# Tuning a nanobody against a heavy metal transport protein

The target is a heavy metal transport/detoxification protein from Actinomycetes.

Target sequence: MSQTTTFGVDGMTCGNCVKHVTSELEALPGVTDVQVDLVVGGSSRVTVTSQDPLSDEAVAGAVDEAGYAVTPRRSLL

Starting nanobody binder, numbered sequentially along the chain: QVQLQESGGGLVQPGGSLRLSCAASGTSLSRSALGWYRQAPGKERELVASILIDGSTYYAESVEGRFTISRDNVKNTLYLQMNSLKPEDTAMYYCRDYRNQSWGQGTQVTVSS

Predicted starting complex, target first:
């Protein structure tokens, strides 16, 4: 059963930036797809498809390894 | 506690140069994707340049070829070298640490005769 996880990441600007984030996410066990709705200068939306549910720690760690952070829902106030 | 402090702004003539600095404390800039933003009066804040953890760079079209982003990991400082400055570059300039989700306080750049 496929799972999807959606979150924000600030600061992605181009294909190279997206590749950095998506490569770290794709390296997580069971990930089958990563889609990015790029918003240059703002918060881009990332959707990860995986075979099993991803822990918040795994997602945050992958994004952190790329040099970014997962955007909390409330931080958009 | 992550703190970012910009400096290096000022008044400069068209065609002139300035180097902005963003000194960080409470974090290592080498682990973060980083950016410079600017906001002119009455306009939205816009991305000017960014540098990734691997050192690759991005520039807005309006500054390509004139501005250079760089990072000094020993001094834990982000730089923006601004050459061939134009009046449209007038703005408050902010540094951004994407990993720590931190902003600097801003430094004013004014390009005027």
């Amino acid at each position: 059963m496929s799972q999807t996880t959606t979150f924000g990441v600030d600061g992605m600007t181009c294909g190279n930036c997206v590749k950095h984030v998506t490569s770290e996410l794709e390296a997580l066990p069971g990930v089958t797809d990563v889609q990015v709705d790029l918003v240059v200068g703002g918060s881009s939306r990332v959707t990860v498809t995986s075979q099993d549910p991803l822990s918040d720690e795994a997602v945050a760690g992958a994004v952190d390894e790329a040099g970014y952070a997962v955007t909390p829902r409330r931080s958009l106030l | 506690q992550v703190q970012l402090q910009e400096s290096g702004g000022g008044l400069v003539q068209p065609g002139g140069s300035l180097r902005l600095s963003c000194a960080a404390s409470g974090t290592s800039l080498s682990r973060s994707a980083l950016g410079w933003y600017r906001q002119a009066p009455g306009k939205e804040r816009e991305l000017v340049a960014s540098i990734l953890i691997d050192g690759s760079t991005y520039y807005a079209e309006s500054v390509e070829g004139r501005f250079t982003i760089s990072r000094d990991n020993v001094k834990n400082t982000l730089y923006l070298q601004m050459n061939s400055l134009k009046p449209e570059d007038t703005a408050m300039y902010y540094c951004r640490d994407y990993r720590n989700q931190s902003w600097g306080q801003g430094t004013q750049v004014t390009v005027s005769s």

Every structure and effect described here comes from computer prediction rather than measurement.

## Round 1

The binder's Ser32 grazes target Gly67, Leu52 rests against target Cys17, and Tyr98 covers target Asp10, Gly11 and Tyr68. True or false: p.Ser32Thr, p.Leu52Val and p.Tyr98Asn together cost some binding?

True: predicted binding falls, and no reliable complex emerges. Shrinking two packing side chains may leave gaps.

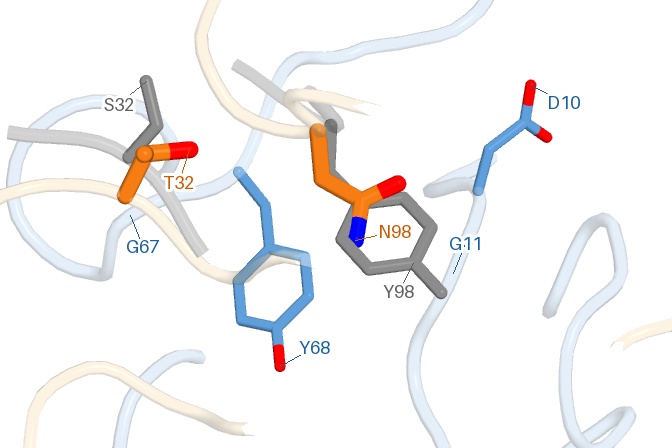
Mutations p.Tyr98Asn and p.Ser32Thr appear with old side chains gray, new ones orange, and target Asp10, Gly11, Gly67 and Tyr68 blue. Here and below, any dashes link polar atoms that lie close in one sampled model; some don't hold up in repeat predictions, and the text doesn't count them.

## Round 2

The binder's Arg31 forms a salt bridge with target Asp64, Ala33 shares a backbone hydrogen bond with target Gly67, and Tyr58 lies against target Thr13 and Val40. Would p.Arg31Pro, p.Ala33Val and p.Tyr58Gly make the complex more or less stable?

Far less stable, the prediction says, with no clear binding position. Losing both a charge and a ring is a plausible cause.

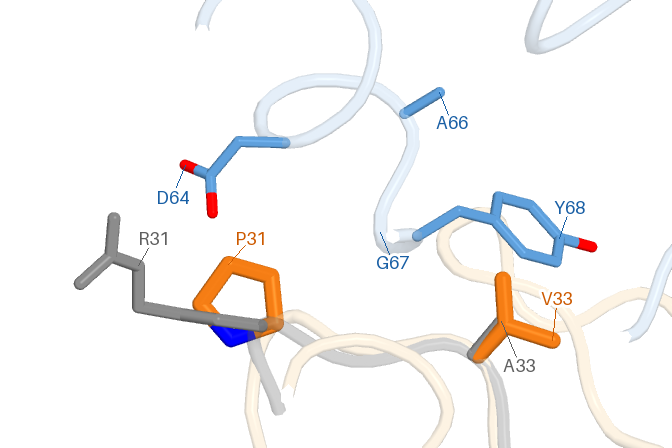
Overlaid on the parent structure, p.Ala33Val and p.Arg31Pro sit near target Asp64, Gly67 and Tyr68.

## Round 3

Do p.Ser32Arg and p.Ala33Gly, both beside target Gly67, improve binding when joined by p.Tyr58Leu, at the contact with target Thr13 and Val40?

No, predicted binding is much worse, and the binder's placement is uncertain. Glycine may loosen the CDR1 loop, while leucine lacks tyrosine's flat face.

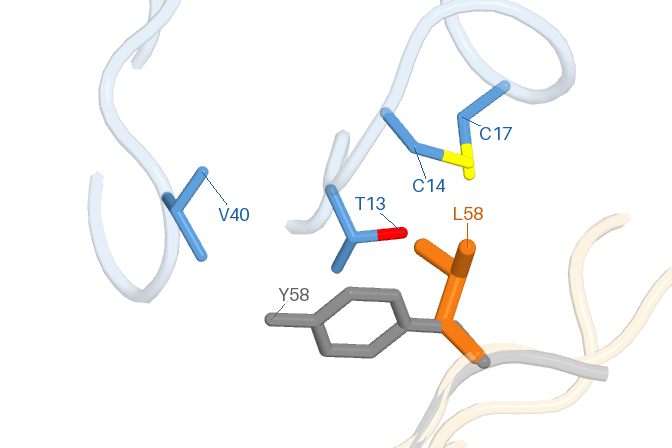
An overlay on the parent structure shows p.Tyr58Leu near target Thr13 and Val40.

## Round 4

The binder's Asp54 hydrogen-bonds to target His20, Arg31 pairs with target Asp64, and Tyr58 meets target Thr13 and Val40. Compared with the parent sequence, does a version with p.Arg31Lys, p.Asp54Asn and p.Tyr58Leu bind better?

No, computed binding declines sharply, leaving no trustworthy contacts. Lysine keeps the charge and asparagine can still hydrogen-bond, so suspicion falls on the lost ring.

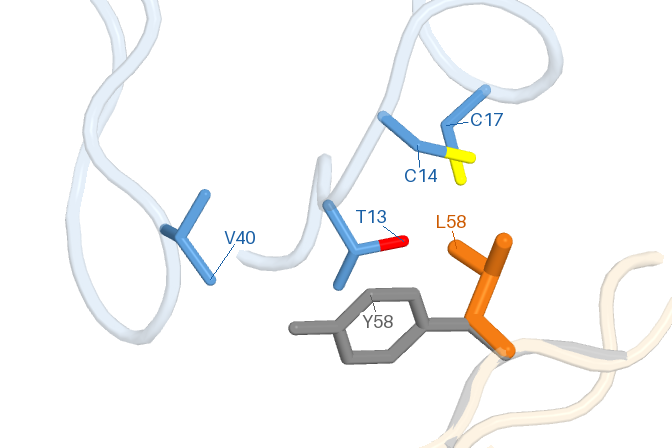
Target Thr13, Cys17 and Val40 surround p.Tyr58Leu, superimposed on the parent structure.

## Round 5

The binder's Ala33, Tyr98 and Arg99 all touch target Tyr68, and Arg99 also forms a salt bridge with target Asp64. Any benefit from p.Ala33Asn, p.Tyr98Leu and p.Arg99Val?

None: they are a large predicted liability, with no settled complex. Disturbing three neighbors of one target ring probably undoes the fit.

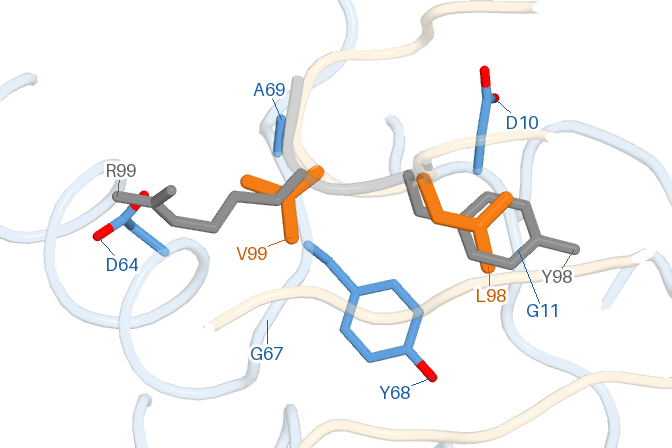
Laid over the parent structure, p.Tyr98Leu and p.Arg99Val face target Asp10, Asp64 and Tyr68.

## Round 6

The binder's Ile53 brushes target Glu65, Ala66 and Gly67, while Arg31 and Tyr58 meet target Asp64 and Val40, respectively. True or false: p.Arg31Tyr, p.Ile53Tyr and p.Tyr58Asp weaken binding?

True, and the predicted loss is large. The arrangement is unresolved, but a charged aspartate seems a poor substitute for a packing ring.

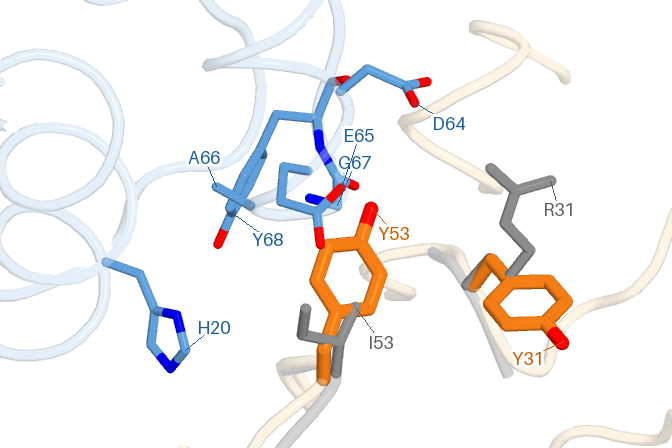
Mutations p.Ile53Tyr and p.Arg31Tyr are mapped onto the parent structure beside target Asp64, Glu65 and Ala66.

## Round 7

The binder's Tyr58 contacts target Thr13, Tyr98 target Gly11, and Arg99 target Asp64. With p.Tyr58Ile, p.Tyr98Leu and p.Arg99Leu, is the complex more or less stable?

It is predicted to be much less stable, with no dependable geometry. Greasy side chains apparently cannot replace this combination of shape and charge.

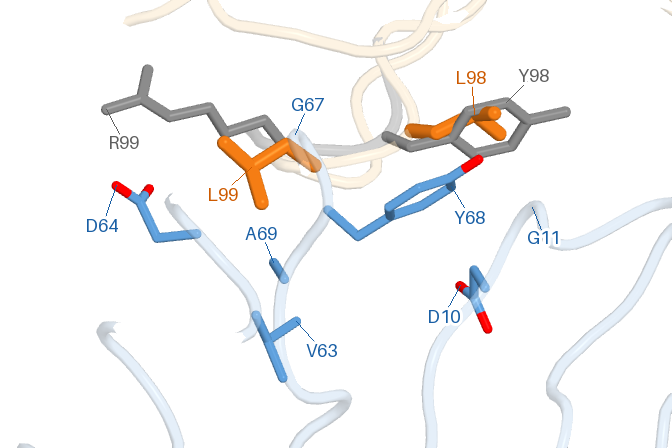
Superimposed on the parent structure, p.Tyr98Leu and p.Arg99Leu adjoin target Gly11, Asp64 and Tyr68.

## Round 8

The binder's Ile53 skims target Glu65 through Gly67, Asp54 hydrogen-bonds to target His20, and Gln101 leans on target Ala69. Do p.Ile53Val, p.Asp54Trp and p.Gln101Ser help?

No, modelled binding is worse. Trp54 packs against target His20 and Ala66 without the hydrogen bond, Val53 stays peripheral, and Ser101 hardly reaches target Ala69. The losses may outweigh the added packing, including that of binder Arg96 against target Asp10.

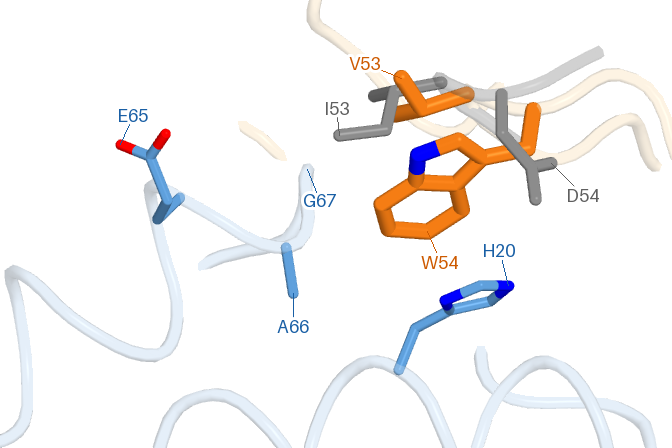
Mutations p.Asp54Trp and p.Ile53Val appear beside target His20, Ala66 and Gly67.

## Round 9

The binder's Tyr58, Arg99 and Gln101 touch target Val40, Asp64 and Ala69, respectively. Do p.Tyr58Leu, p.Arg99His and p.Gln101Tyr improve on the parent sequence?

No, expected binding drops steeply, and the docking is doubtful. Short and mostly neutral, histidine is unlikely to preserve arginine's salt bridge, and the ring at 58 is gone too.

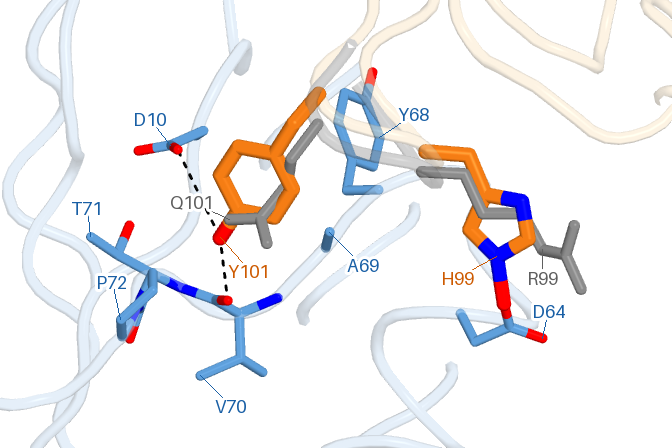
Target Asp64, Ala69 and Pro72 frame p.Gln101Tyr and p.Arg99His.

## Round 10

The binder's Leu52 touches target Cys17, Gln101 touches target Ala69, and Ser56 has no consistent partner. Any benefit from p.Leu52His, p.Ser56Met and p.Gln101Leu?

Yes, a large predicted benefit, and all three enter the parent sequence. His52 packs against target Tyr68 and hydrogen-bonds to it, Met56 reaches target Asn16, and Leu101 keeps the contact with target Ala69. A polar ring and a longer side chain plausibly extend the interface, though no single mutation can take the credit.

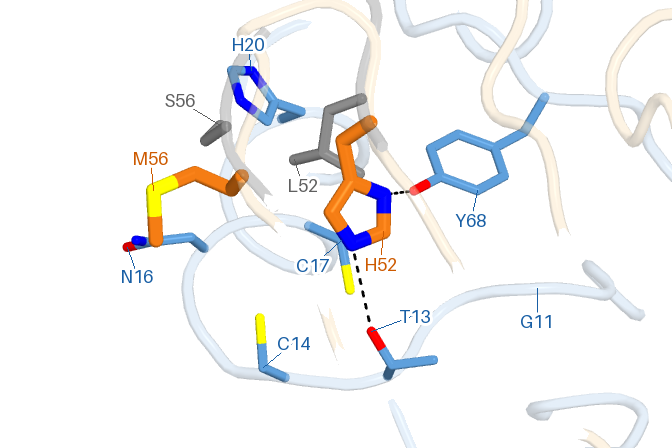
Mutations p.Leu52His and p.Ser56Met appear among target Asn16, Cys17 and Tyr68.

## Round 11

The binder's Arg31 now only grazes target Asp64 and Gly67, Ser50 brushes target Thr13, and Tyr98 still covers target Asp10, Gly11 and Tyr68. True or false: p.Arg31Ser, p.Ser50Phe and p.Tyr98Leu cost binding?

True: predicted binding plunges, with no convincing complex. Phenylalanine may crowd position 50 while leucine underfills position 98.

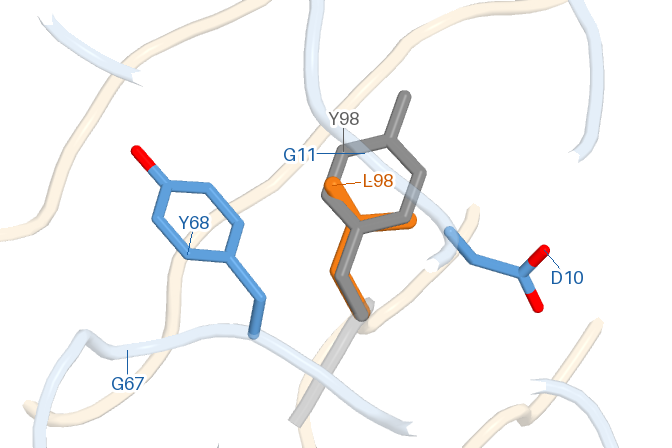
Mutation p.Tyr98Leu is shown with target Asp10, Gly11 and Tyr68.

## Round 12

The binder's Ala33 nestles against target Gly67 and Tyr68, Tyr58 against target Thr13 and Val40, and Leu101 against target Ala69. Would p.Ala33Ser, p.Tyr58Glu and p.Leu101Asn raise or lower the complex's stability?

They lower it greatly in the prediction, leaving the placement unclear. Making three packing positions more polar probably increases the cost of shedding water.

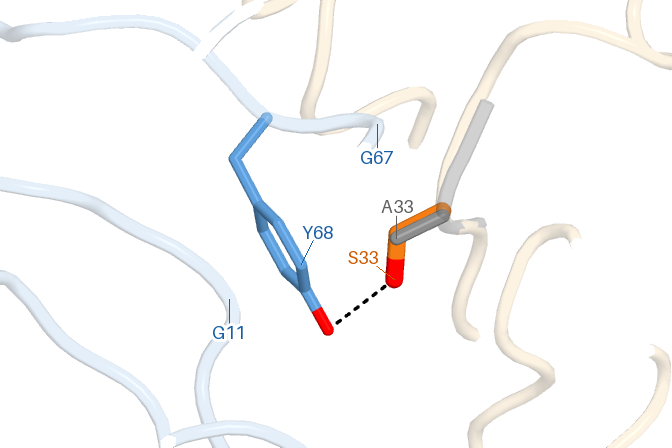
Target Gly11, Gly67 and Tyr68 surround p.Ala33Ser.

## Round 13

The binder's Arg31 and Ser32 lightly touch target Gly67, and Leu101 rests on target Ala69. Do p.Arg31Tyr, p.Ser32Asp and p.Leu101Met strengthen binding?

No, computed binding is far weaker, and no firm arrangement appears. The modest original contacts don't explain this, although a more negative loop might repel target Asp64.

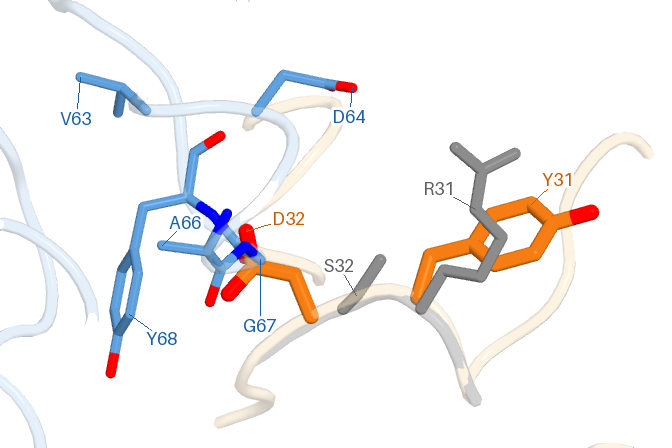
Overlaid on the parent structure, p.Ser32Asp and p.Arg31Tyr lie near target Asp64 and Gly67.

## Round 14

The binder's Arg96 forms a salt bridge with target Asp10, Asp54 bonds to target His20, and Tyr58 covers target Thr13 and Val40. Does a version with p.Asp54Ser, p.Tyr58Gly and p.Arg96Pro beat the parent sequence?

No, predicted binding declines severely, with no credible docking. Beyond the lost ring and charges, proline may distort the base of CDR3.

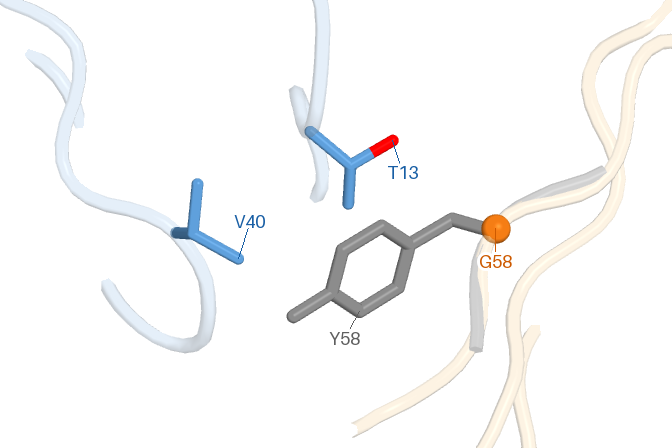
Mutation p.Tyr58Gly is laid onto the parent structure beside target Thr13 and Val40.

## Round 15

The binder's Ile53 skims target Gly67, Tyr58 meets target Thr13 and Val40, and Arg99 engages target Asp64, Gly67 and Tyr68. Any gain from p.Ile53Leu, p.Tyr58Trp and p.Arg99Gly?

None: the modelled penalty is large. Leu53 packs against target Gly67, Trp58 keeps tyrosine's partners, and binder Tyr98 gains a backbone hydrogen bond to target Ala69. However, Gly99 loses the salt bridge and most packing, and binder His52 loses its hydrogen bond to target Tyr68. Those losses probably dominate.

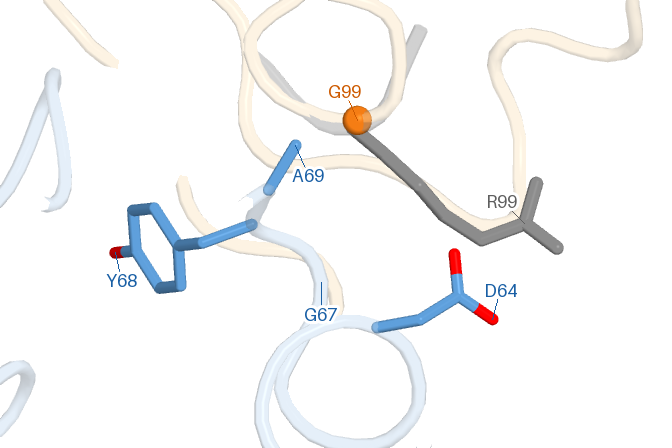
Mutation p.Arg99Gly appears opposite target Asp64, Gly67 and Tyr68.

## Round 16

The binder's Ala33, Tyr98 and Arg99 still cluster around target Tyr68. True or false: p.Ala33Tyr, p.Tyr98His and p.Arg99Met reduce binding?

True, by a wide predicted margin, and the complex is poorly defined. Tyrosine may be too bulky at 33, and methionine cannot form a salt bridge.

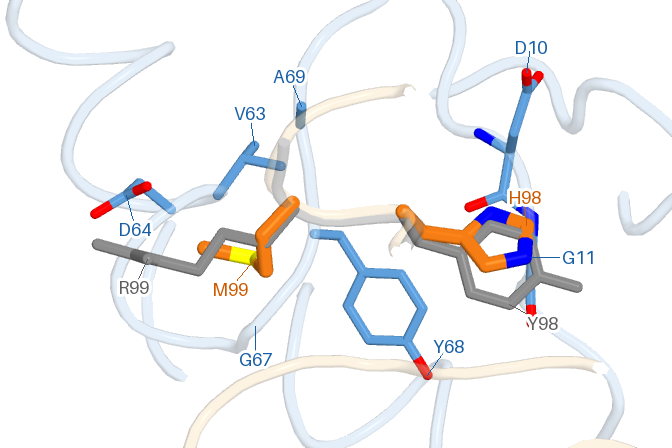
Mapped onto the parent structure, p.Tyr98His and p.Arg99Met face target Asp10, Asp64 and Tyr68.

## Round 17

The binder's Asp54, Tyr58 and Leu101 meet target His20, Val40 and Ala69, respectively. Is the complex more or less stable with p.Asp54Tyr, p.Tyr58Thr and p.Leu101Asn?

Far less stable, as modelled, with no reliable contacts to inspect. Threonine may be too short to span target Thr13 and Val40, and asparagine too polar for target Ala69.

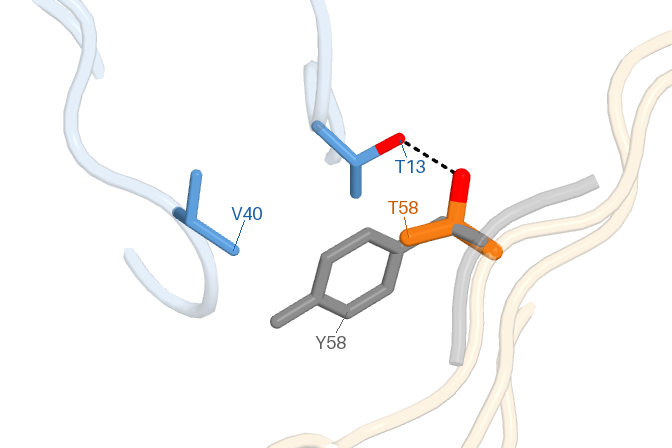
Target Thr13 and Val40 flank p.Tyr58Thr.

## Round 18

The binder's Ser32 and Ile53 graze target Gly67, while Tyr98 lies across target Asp10, Gly11 and Tyr68. Do p.Ser32Pro, p.Ile53Leu and p.Tyr98Lys tighten binding?

No, expected binding is much poorer, and the orientation is uncertain. Proline may bend CDR1, and lysine may not replace a ring even beside an acidic residue.

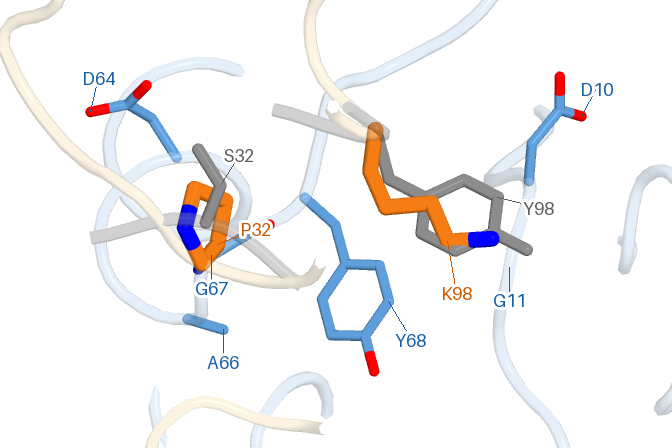
An overlay on the parent structure shows p.Tyr98Lys and p.Ser32Pro near target Asp10, Gly67 and Tyr68.

## Round 19

The binder's Ile53 brushes target Glu65 through Gly67, Asp54 hydrogen-bonds to target His20, and Tyr98 covers target Asp10, Gly11 and Tyr68. Do p.Ile53Leu, p.Asp54Tyr and p.Tyr98Phe improve on the parent sequence?

Yes, predicted binding improves, and all three are kept. Leu53 settles against target Ala66 and Gly67, and Tyr54 trades the hydrogen bond for packing with target His20. Phe98 gives up target Tyr68 but retains Asp10 and Gly11 and adds a backbone hydrogen bond to target Ala69.

Elsewhere, binder His52, Met56 and Arg96 gain packing with target Thr13, Cys17 and Asp10, respectively. A closer overall fit is the likely reason. Leu53 and Tyr54 also occur in losing combinations, so their company seems to matter.

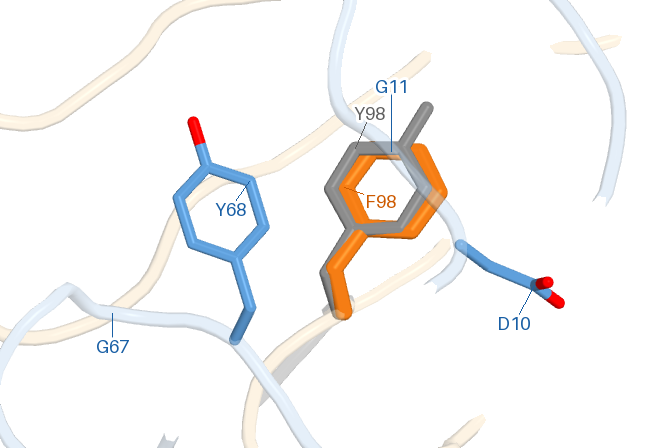
Mutation p.Tyr98Phe appears with target Asp10, Gly11 and Tyr68.

## What this target wants

The best design comes from round 19 and is predicted to bind far better than the starting nanobody, in a confidently modelled complex. It carries p.Leu52His, p.Ile53Leu, p.Asp54Tyr, p.Ser56Met, p.Tyr98Phe and p.Gln101Leu.

Final sequence: QVQLQESGGGLVQPGGSLRLSCAASGTSLSRSALGWYRQAPGKERELVASIHLYGMTYYAESVEGRFTISRDNVKNTLYLQMNSLKPEDTAMYYCRDFRNLSWGQGTQVTVSS

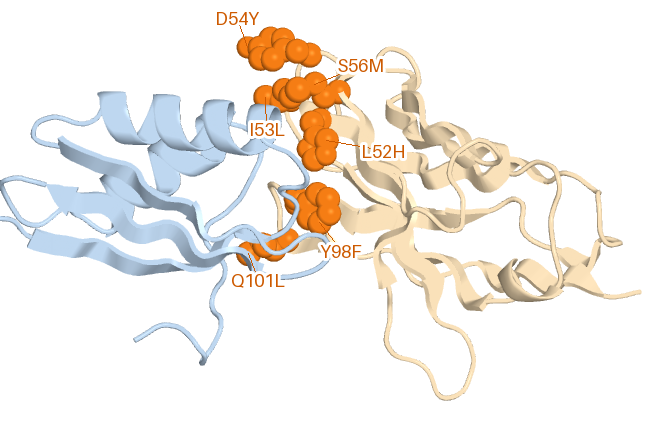
The final complex shows the target in pale blue and the binder in pale orange, with mutated side chains as orange spheres.

Because mutations always arrive in threes, preferences at single positions are inferences. The predictions favor binder arginines at 96 and 99 to pair with target Asp10 and Asp64, and alanine at 33, where the backbone bonds to target Gly67. They also favor tyrosine at 58 against target Thr13 and Val40, and phenylalanine or tyrosine at 98 over target Asp10 and Gly11.

The predicted gains center on CDR2. In the final model, His52 hydrogen-bonds to target Thr13 and Tyr68, Leu53 covers target Ala66 and Gly67, and Tyr54 and Met56 lie along the target helix bearing His20. Binder leucines at 47 and 101 add packing against target Gly41 and Ala69.

The predictions argue against replacing the binder's Ala33, Tyr58 or Arg99, or giving up the six-membered aromatic ring at 98: every combination that does so fares worse.